Interviewer: The target is a PD(D/E)XK endonuclease domain-containing protein from Halobacteria, possibly a single domain of it: MGESHPKAQGQKSEAAVLHELVQRNLTVLEPFGDNERYDFVVEIDDSFQRFQVNTGRLENGRVQFETRSSGTLTRKVKKEGYEGDADYFAVYSPDLEETYVVSVAEAPETTMGLRVEETEKSSPNINWAEDYHIDTWREEVA

The starting binder is a nanobody: QVQLVESGGGLVQPGRSLRLSCAASGYTIIGNKMAWYRQAPGKQRELVASISSVGRADYADSVKGRFTISRDNGKNTVYLQMNSLKPEDTAVYYCNVINSKYWGQGTQVTVSS

In silico complex, binder last:
């Protein structure tokens, strides 16, 4: 049927992120099996950082993505955030064909939006997408 | 363990200045958006200022033009320069990674004639 199957988009997002990481000459490791809450490990200057890949959708001028696990977690655990399990989200936007990198430490426990459209008022609550672009992140951690 | 230690608060007269510091340990501020919050007695904690990993600063309307947030990644420290202080700025000030659960003990700022 159609190409809107969620598993297919998740695979495309992982492939897109892998492409962007490799294009920037980063060493990428994949965990054996699928028991981990991250998709890649990236070597950055002798350290290893765990990346969870999420798809971000453009909604109301923002790239919106989920910041909690994808729903196989039982409701016995009250919190589903990624702290302790991953270091970064790598967010692929199929709408924009852009990749963003967001520290897990600064993500809310449910969803986060990265604003791409200008607004009349700035505020400290706005997470500007350009500040999280993979090139911006690469420059900061280099 | 992650620790954020705020300092620089005190009692000052209206119109005066204070500079707050936030030293992080067990955690790097590099690559993270940092923020200052404040909480006055009986009020909810409010976001006052933020500074992105690349130095983009944004401010709440109530402090624009008076407060300046800055960061020194080499010292793993975030600052809040507070000028032209008003009694309404009286609060406990906290620094944090934006949207995170990491909280320090805060530093008291009291602006009183």
């Amino acid at each position: 049927m159609g190409e809107s199957h969620p598993k297919a988009q998740g695979q495309k997002s992982e492939a897109a992120v892998l492409h962007e990481l490799v294009q920037r000459n980063l060493t990428v490791l994949e965990p054996f099996g699928d028991n981990e809450r991250y998709d890649f490990v990236v070597e950055i200057d002798d350290s290893f950082q765990r990346f969870q890949v999420n798809t971000g959708r453009l909604e109301n001028g923002r790239v919106q993505f989920e910041t909690r696990s994808s729903g196989t977690l039982t409701r016995k655990v009250k919190k589903e955030g990624y702290e302790g399990d991953a270091d970064y989200f790598a967010v692929y936007s199929p709408d924009l064909e852009e990749t963003y990198v967001v520290s897990v430490a600064e993500a809310p426990e449910t969803t986060m939006g990265l604003r791409v459209e200008e607004t009349e008022k700035s505020s400290p609550n706005i997470n500007w997408a350009e500040d999280y672009h993979i090139d911006t992140w690469r420059e900061e951690v280099a | 363990q992650v620790q954020l230690v705020e300092s620089g608060g005190g009692l000052v007269q209206p119109g005066r200045s204070l500079r707050l510091s936030c030293a992080a340990s067990g955690y790097t501020i590099i690559g993270n958006k940092m923020a200052w919050y404040r909480q006055a007695p009986g009020k909810q904690r409010e976001l006052v200022a933020s500074i992105s990993s690349v130095g983009r600063a944004d401010y709440a309307d109530s402090v624009k033009g008076r407060f300046t947030i800055s960061r020194d990644n080499g010292k793993n420290t975030v600052y809040l320069q507070m000028n032209s202080l008003k009694p309404e700025d009286t609060a406990v000030y906290y620094c944090n990674v934006i949207n995170s659960k990491y909280w320090g003990q805060g530093t008291q700022v009291t602006v009183s004639s």

Where does it sit?

Designer: Its loops meet the target's Ser103 to Pro108, the Lys121 to Trp128 loop, and helical residues including Asp131 and Glu140. Numbering is sequential along each chain, not an antibody scheme. All structures and binding effects here are predicted rather than measured.

Interviewer: Take Asn32Ser, in the binder's CDR1. Asn32 hydrogen-bonds to the target's Ser103.

Designer: Predicted affinity is far lower, and the binder has no reliable placement. Serine may be too short to preserve that contact or fill the space.

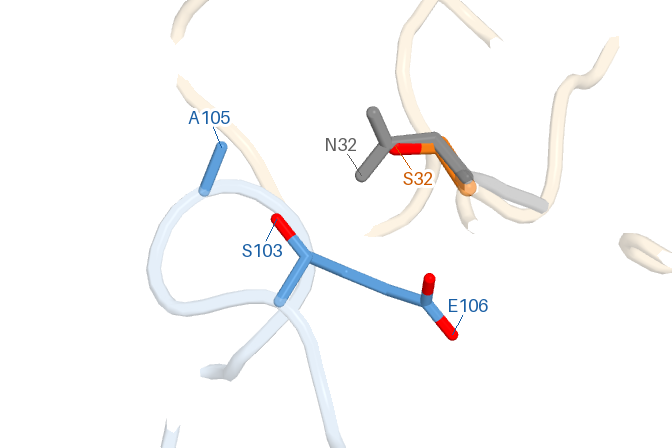
Asn32Ser beside target Ser103, Ala105 and Glu106, with the old side chain gray, the new one orange and target residues blue. Here and below, any dashes link polar atoms that lie close in one sampled model; a bond that most other predictions lack is treated as absent in the text.

Interviewer: And Ile98Val? This CDR3 isoleucine rests against the target's Glu106.

Designer: It scores far below the baseline, again with an uncertain pose. Valine is one carbon smaller, so lost reach is a possible cause.

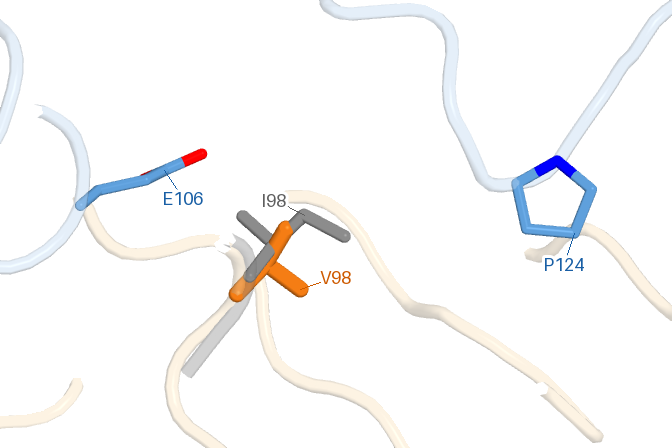
Ile98Val with target Glu106 and Pro124.

Interviewer: What about Tyr59Thr + Lys101Glu? Tyr59 grazes the target's Ser122 to Pro124, while Lys101 has no steady partner.

Designer: Computed binding goes down sharply, with no dependable pose. Added negative charge may suit this acidic target poorly, but the mutations cannot be separated.

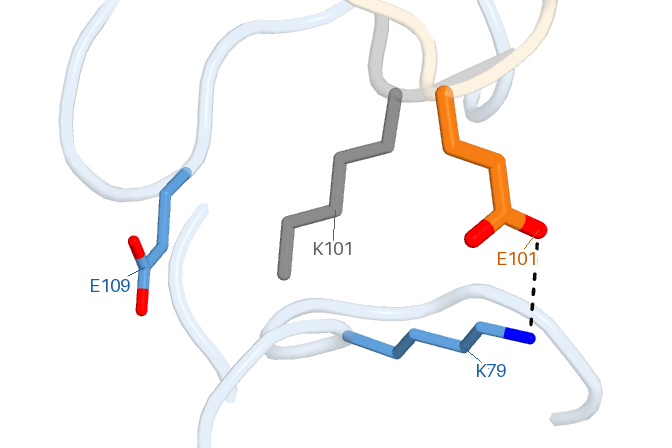
Lys101Glu with target Lys79 and Glu109.

Interviewer: In CDR3, Ser100 just brushes the target's Ala105. What does Ser100Leu do?

Designer: Predicted affinity is essentially unchanged, so serine stays. Leucine also only brushes Ala105, probably burying little. The binder's Asn99 gains contact with Glu106, while its Tyr102 loses a hydrogen bond to Glu83.

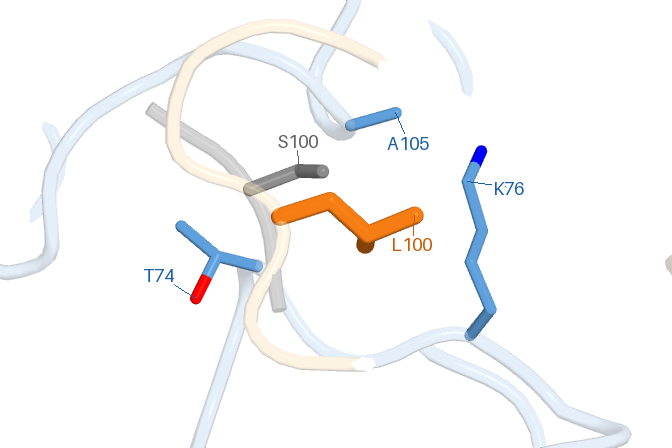
Ser100Leu with target Thr74, Lys76 and Ala105.

Interviewer: Ile98Met changes the isoleucine lying against the target's Glu106.

Designer: It scores above the baseline and replaces it. Methionine lightly touches the target's Ala105, Glu106, Pro124 and Asn125, and the binder's Asn99 now meets Glu106. A longer, flexible chain may help span the two target loops.

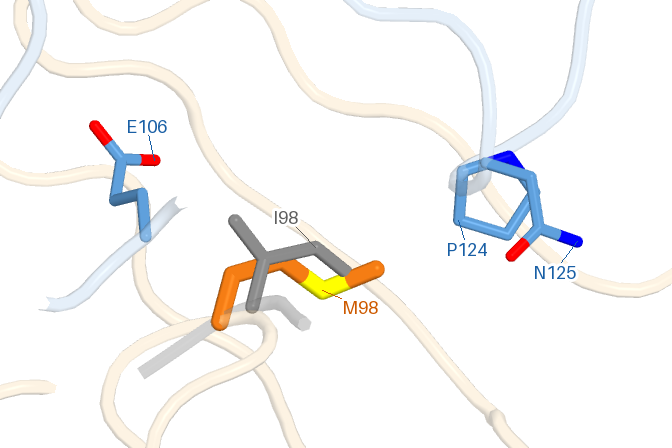
Ile98Met with target Glu106, Pro124 and Asn125.

Interviewer: How does Val54Lys + Tyr59Phe fare? In CDR2, Val54 lies on the target's Asp131 and Thr136, and Tyr59 skims Pro124.

Designer: The predicted effect is strongly negative. Yet lysine keeps those contacts and adds salt bridges to Glu130 and Asp131, and phenylalanine still skims Pro124. The contacts don't explain the loss.

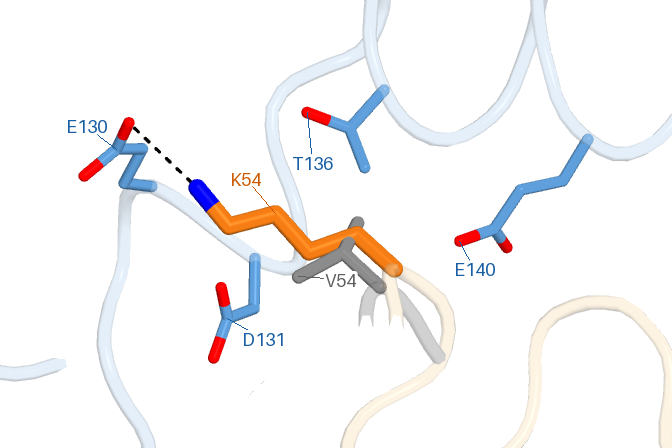
Val54Lys with target Glu130, Asp131, Thr136 and Glu140.

Interviewer: Ser52 sits against the target's Asp131 and hydrogen-bonds to it. What happens with Ser52His?

Designer: Computed binding goes down. Histidine contacts Asp131 and Tyr132 without that hydrogen bond. Its ring is probably too bulky here.

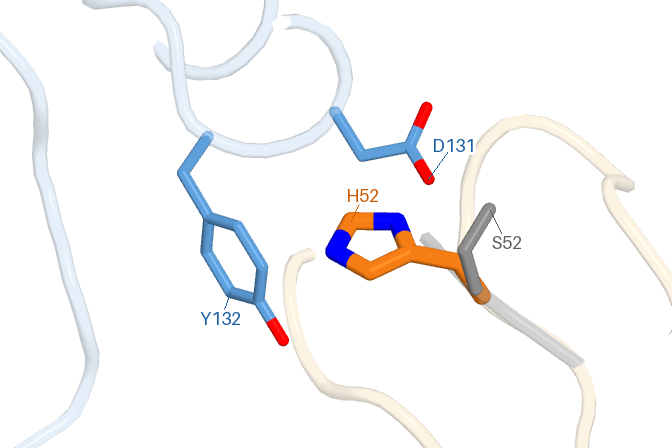
Ser52His with target Asp131 and Tyr132.

Interviewer: Val54Pro alters the valine on the target's Asp131 and Thr136.

Designer: This is predicted to stabilize the complex and joins Met98 in the baseline. Proline keeps both contacts, and the binder's Tyr27 and Tyr102 pick up contact with Ala105. Its ring may hold the CDR2 turn in a suitable shape.

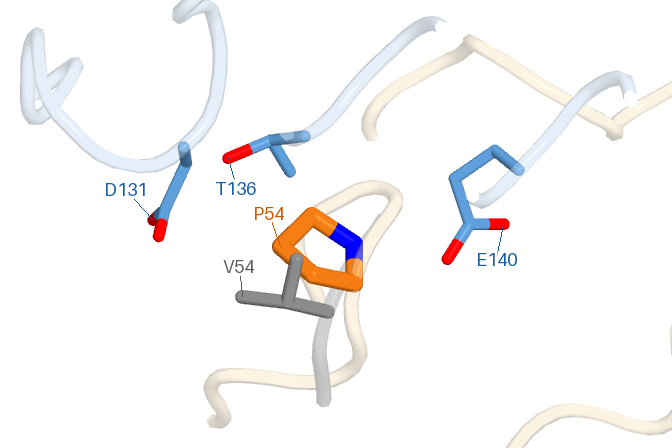
Val54Pro with target Asp131, Thr136 and Glu140.

Interviewer: Consider Gly31Thr + Asn32Leu. Gly31 grazes the target's Ser103 and Glu106, and Asn32 hydrogen-bonds to Ser103.

Designer: Predicted affinity is higher, and both are carried forward. Thr31 takes over the Ser103 bond, while Leu32 lightly meets Ser103, Ala105 and Glu106. Contact with Glu106 is gained by the binder's Val97 and lost by Asn99. The pair may divide hydrogen bonding and space filling between them, though neither can be credited alone.

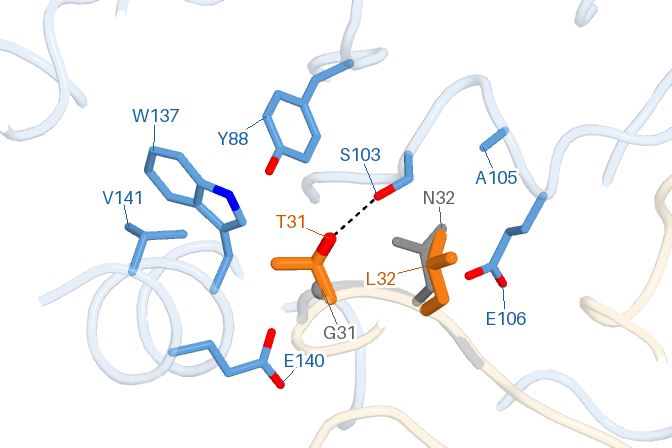
Gly31Thr + Asn32Leu with target residues including Tyr88, Ser103, Ala105 and Glu106.

Interviewer: What of Leu32Arg + Ser50Asn? Leu32 makes those light contacts, and Ser50 rests on the target's Pro124, hydrogen-bonding to its backbone.

Designer: The design scores far below the baseline and finds no convincing pose. Both side chains grow, so either might crowd the interface.

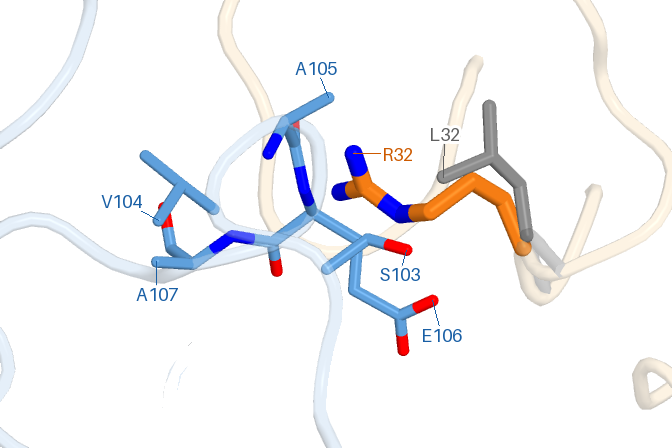
Leu32Arg, overlaid on the earlier design's pose, with target Ser103 to Ala107.

Interviewer: Ser50Asn + Ser100Lys changes that same serine on Pro124, plus one skimming the target's Ala105 to Ala107.

Designer: The predicted effect is heavily negative. Lys100 contacts Ala105 and forms a salt bridge with Glu83, and neighboring binder residues gain contacts. But Asn50 keeps only its backbone bond to Pro124, and the binder loses Lys33's bond to Pro124, Leu47's contact with Asn125 and Asp61's salt bridge with Lys121. A looser hold on that target loop may outweigh the gains.

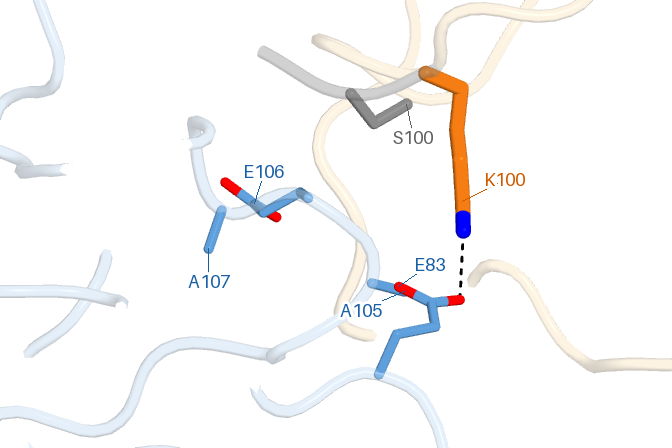
Ser100Lys with target Glu83, Ala105, Glu106 and Ala107.

Interviewer: And Ser50Arg by itself, replacing the serine bonded to the target's Pro124?

Designer: Computed binding drops steeply, and the pose is unreliable. Along with the asparagine designs, this suggests little spare room at position 50.

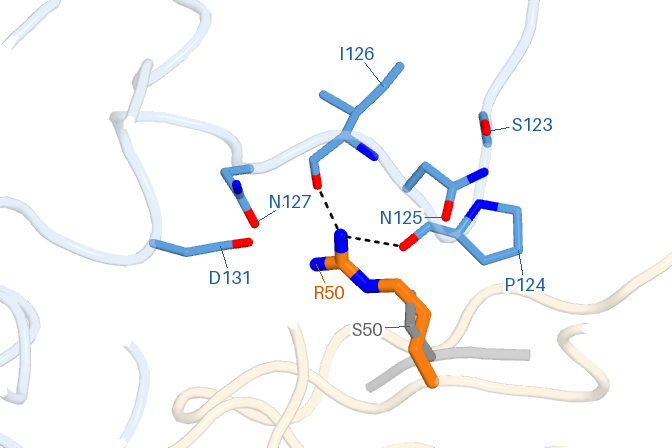
Ser50Arg with target Ser123 to Asn127 and Asp131.

Interviewer: Ser52Ala removes the hydroxyl that bonds to the target's Asp131.

Designer: It scores about level with the baseline, which keeps serine. Alanine still lies against Asp131. Histidine and alanine both lose the bond, but only histidine carries a penalty, so small size seems to matter more.

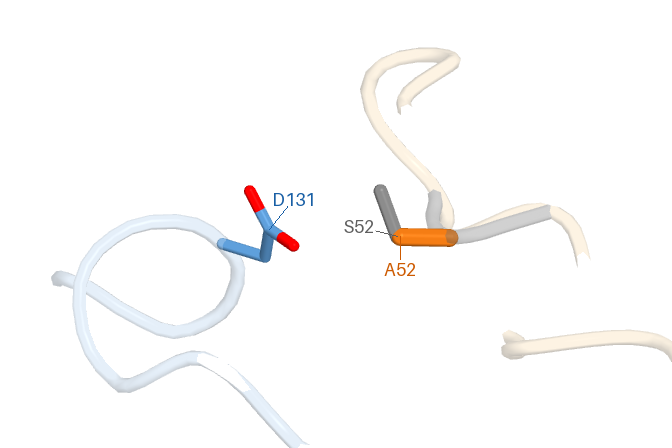
Ser52Ala with target Asp131.

Interviewer: How about Lys33Asn + Met98His? Lys33 hydrogen-bonds to the target's Asn127 and the backbones of Pro124 and Ile126, and its own backbone bonds to Glu106. Met98 brushes Glu106, Pro124 and Asn125.

Designer: Predicted affinity is lower. Asn33 keeps the backbone bond and adds bonds to Glu106 and Tyr132, while His98 bonds to Pro124's backbone. These may not replace lysine's reach into the loop, though histidine could share the blame.

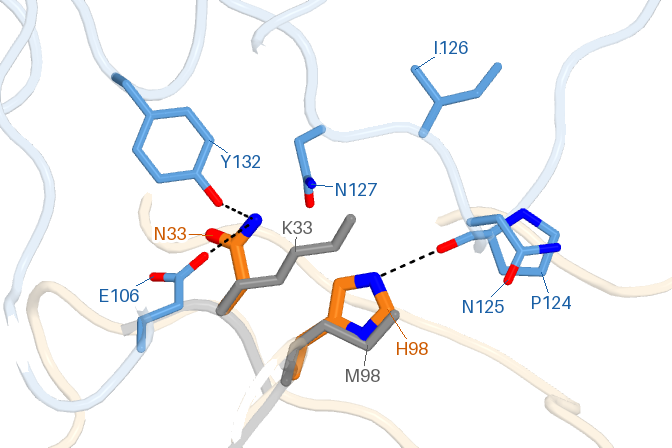
Lys33Asn + Met98His with target Glu106, Pro124 to Asn127, and Tyr132.

Interviewer: Thr31 hydrogen-bonds to the target's Ser103. What does Thr31Ile bring?

Designer: It is predicted to destabilize the complex. Isoleucine leans on the target's Tyr88 instead, and the binder's Ile30 loses contact with Glu140. With leucine at 32, the hydroxyl at 31 is probably needed to engage Ser103.

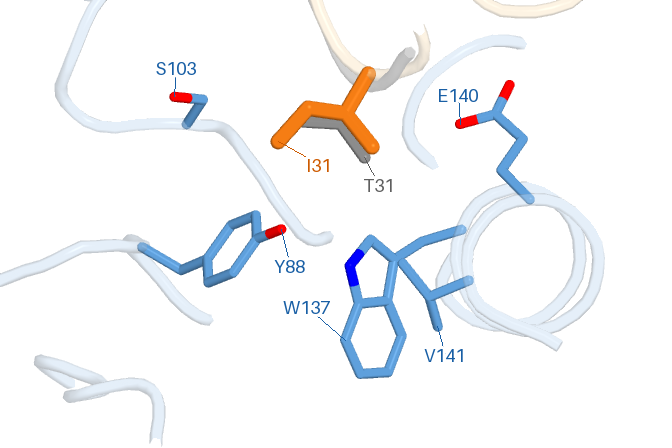
Thr31Ile with target Tyr88, Ser103, Trp137, Glu140 and Val141.

Interviewer: Take Pro54Arg + Asn99Ile. Pro54 rests on the target's Asp131 and Thr136, and Asn99 on Pro108.

Designer: Computed binding goes down by a wide margin. Arg54 forms salt bridges with Glu130 and Asp131, and Ile99 stays on Pro108. The binder's Thr31 gains a bond to Tyr88, while Tyr102 loses its bond to Glu83. As with lysine, salt bridges from position 54 accompany a loss, perhaps because exposed charge pairs repay little, but both designs carry a second mutation.

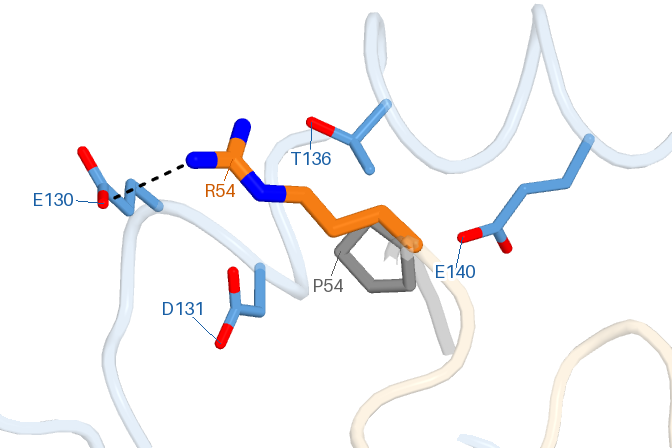
Pro54Arg with target Glu130, Asp131, Thr136 and Glu140.

Interviewer: Leu32Phe replaces the leucine lightly touching the target's Ser103, Ala105 and Glu106.

Designer: Predicted affinity is much lower. Phenylalanine presses more closely on all of them, the binder's Thr31 bonds to Tyr88, and contact with Glu140 passes from Ile30 to Pro54. The ring may push CDR1 out of position, so closer contact need not mean a better fit.

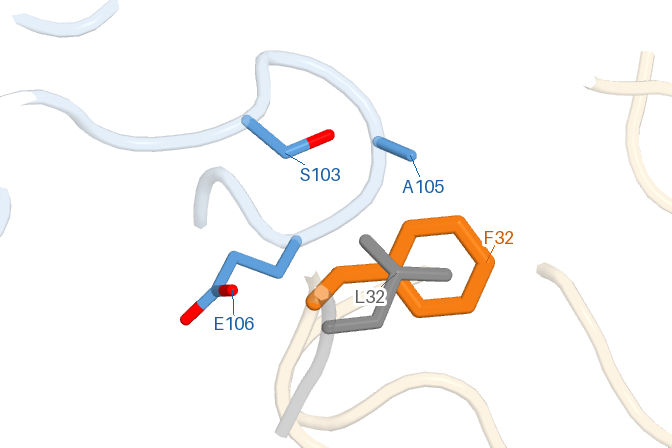
Leu32Phe with target Ser103, Ala105 and Glu106.

Interviewer: What about Lys33Phe + Ser52Pro? Lys33 links the target's Glu106 with Pro124, Ile126 and Asn127, and Ser52 bonds to Asp131.

Designer: The predicted effect is severely negative, with no trustworthy pose. Phenylalanine cannot make lysine's side-chain bonds, and proline could distort CDR2. Either might be responsible.

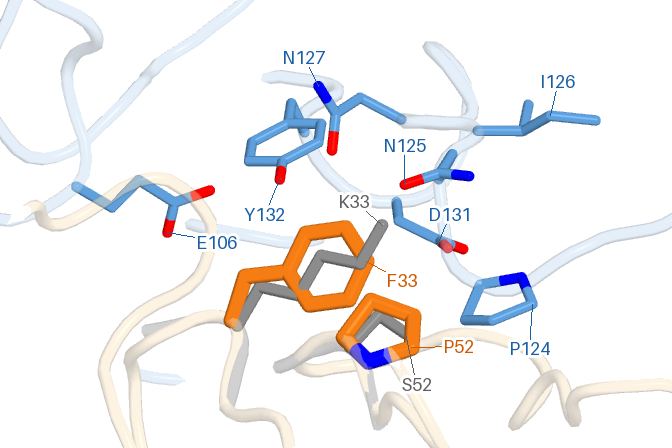
Lys33Phe + Ser52Pro, overlaid on the earlier design's pose, with target residues including Glu106, Pro124, Asn127 and Asp131.

Interviewer: Which design comes out best overall?

Designer: Gly31Thr + Asn32Leu + Val54Pro + Ile98Met scores far above the start, with a confidently predicted interface. Its sequence is: QVQLVESGGGLVQPGRSLRLSCAASGYTIITLKMAWYRQAPGKQRELVASISSPGRADYADSVKGRFTISRDNGKNTVYLQMNSLKPEDTAVYYCNVMNSKYWGQGTQVTVSS

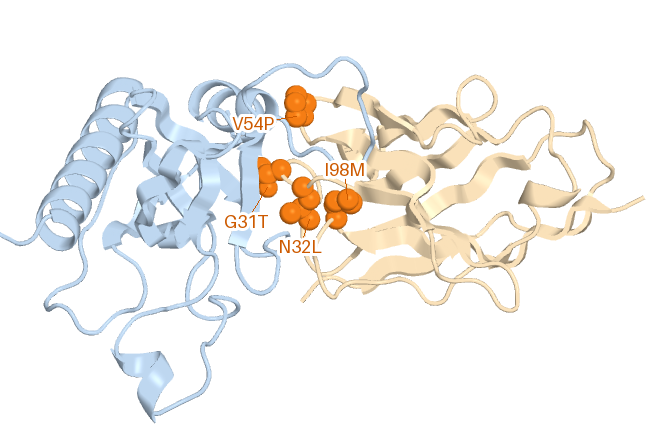
The final complex, target pale blue and binder pale orange, with side chains that differ from the start as orange spheres.

Interviewer: What does this target want from a binder?

Designer: The predictions favor a close hold on the target's loop around Pro124, through the binder's Lys33, a small Ser50, Leu47 and Asp58. They favor a hydrogen bond to the target's Ser103, supplied by Thr31 beside a medium-sized Leu32. Near the target's Asp131, position 52 should be small and 54 does best as proline. Position 98 prefers flexible methionine to isoleucine or valine.

The modelled interface also pairs the binder's Arg56 with Glu130 and Asp131, Ser53 with Glu140, Asp61 with Lys121, and Lys101 and Tyr102 with Glu83, though none of these is probed alone.

The predictions argue against bulk at binder positions 32, 50 and 52, and against losing Thr31's hydroxyl. More tentatively, since those mutations come in pairs, they disfavor replacing Lys33 or adding positive charges just because the target is acidic.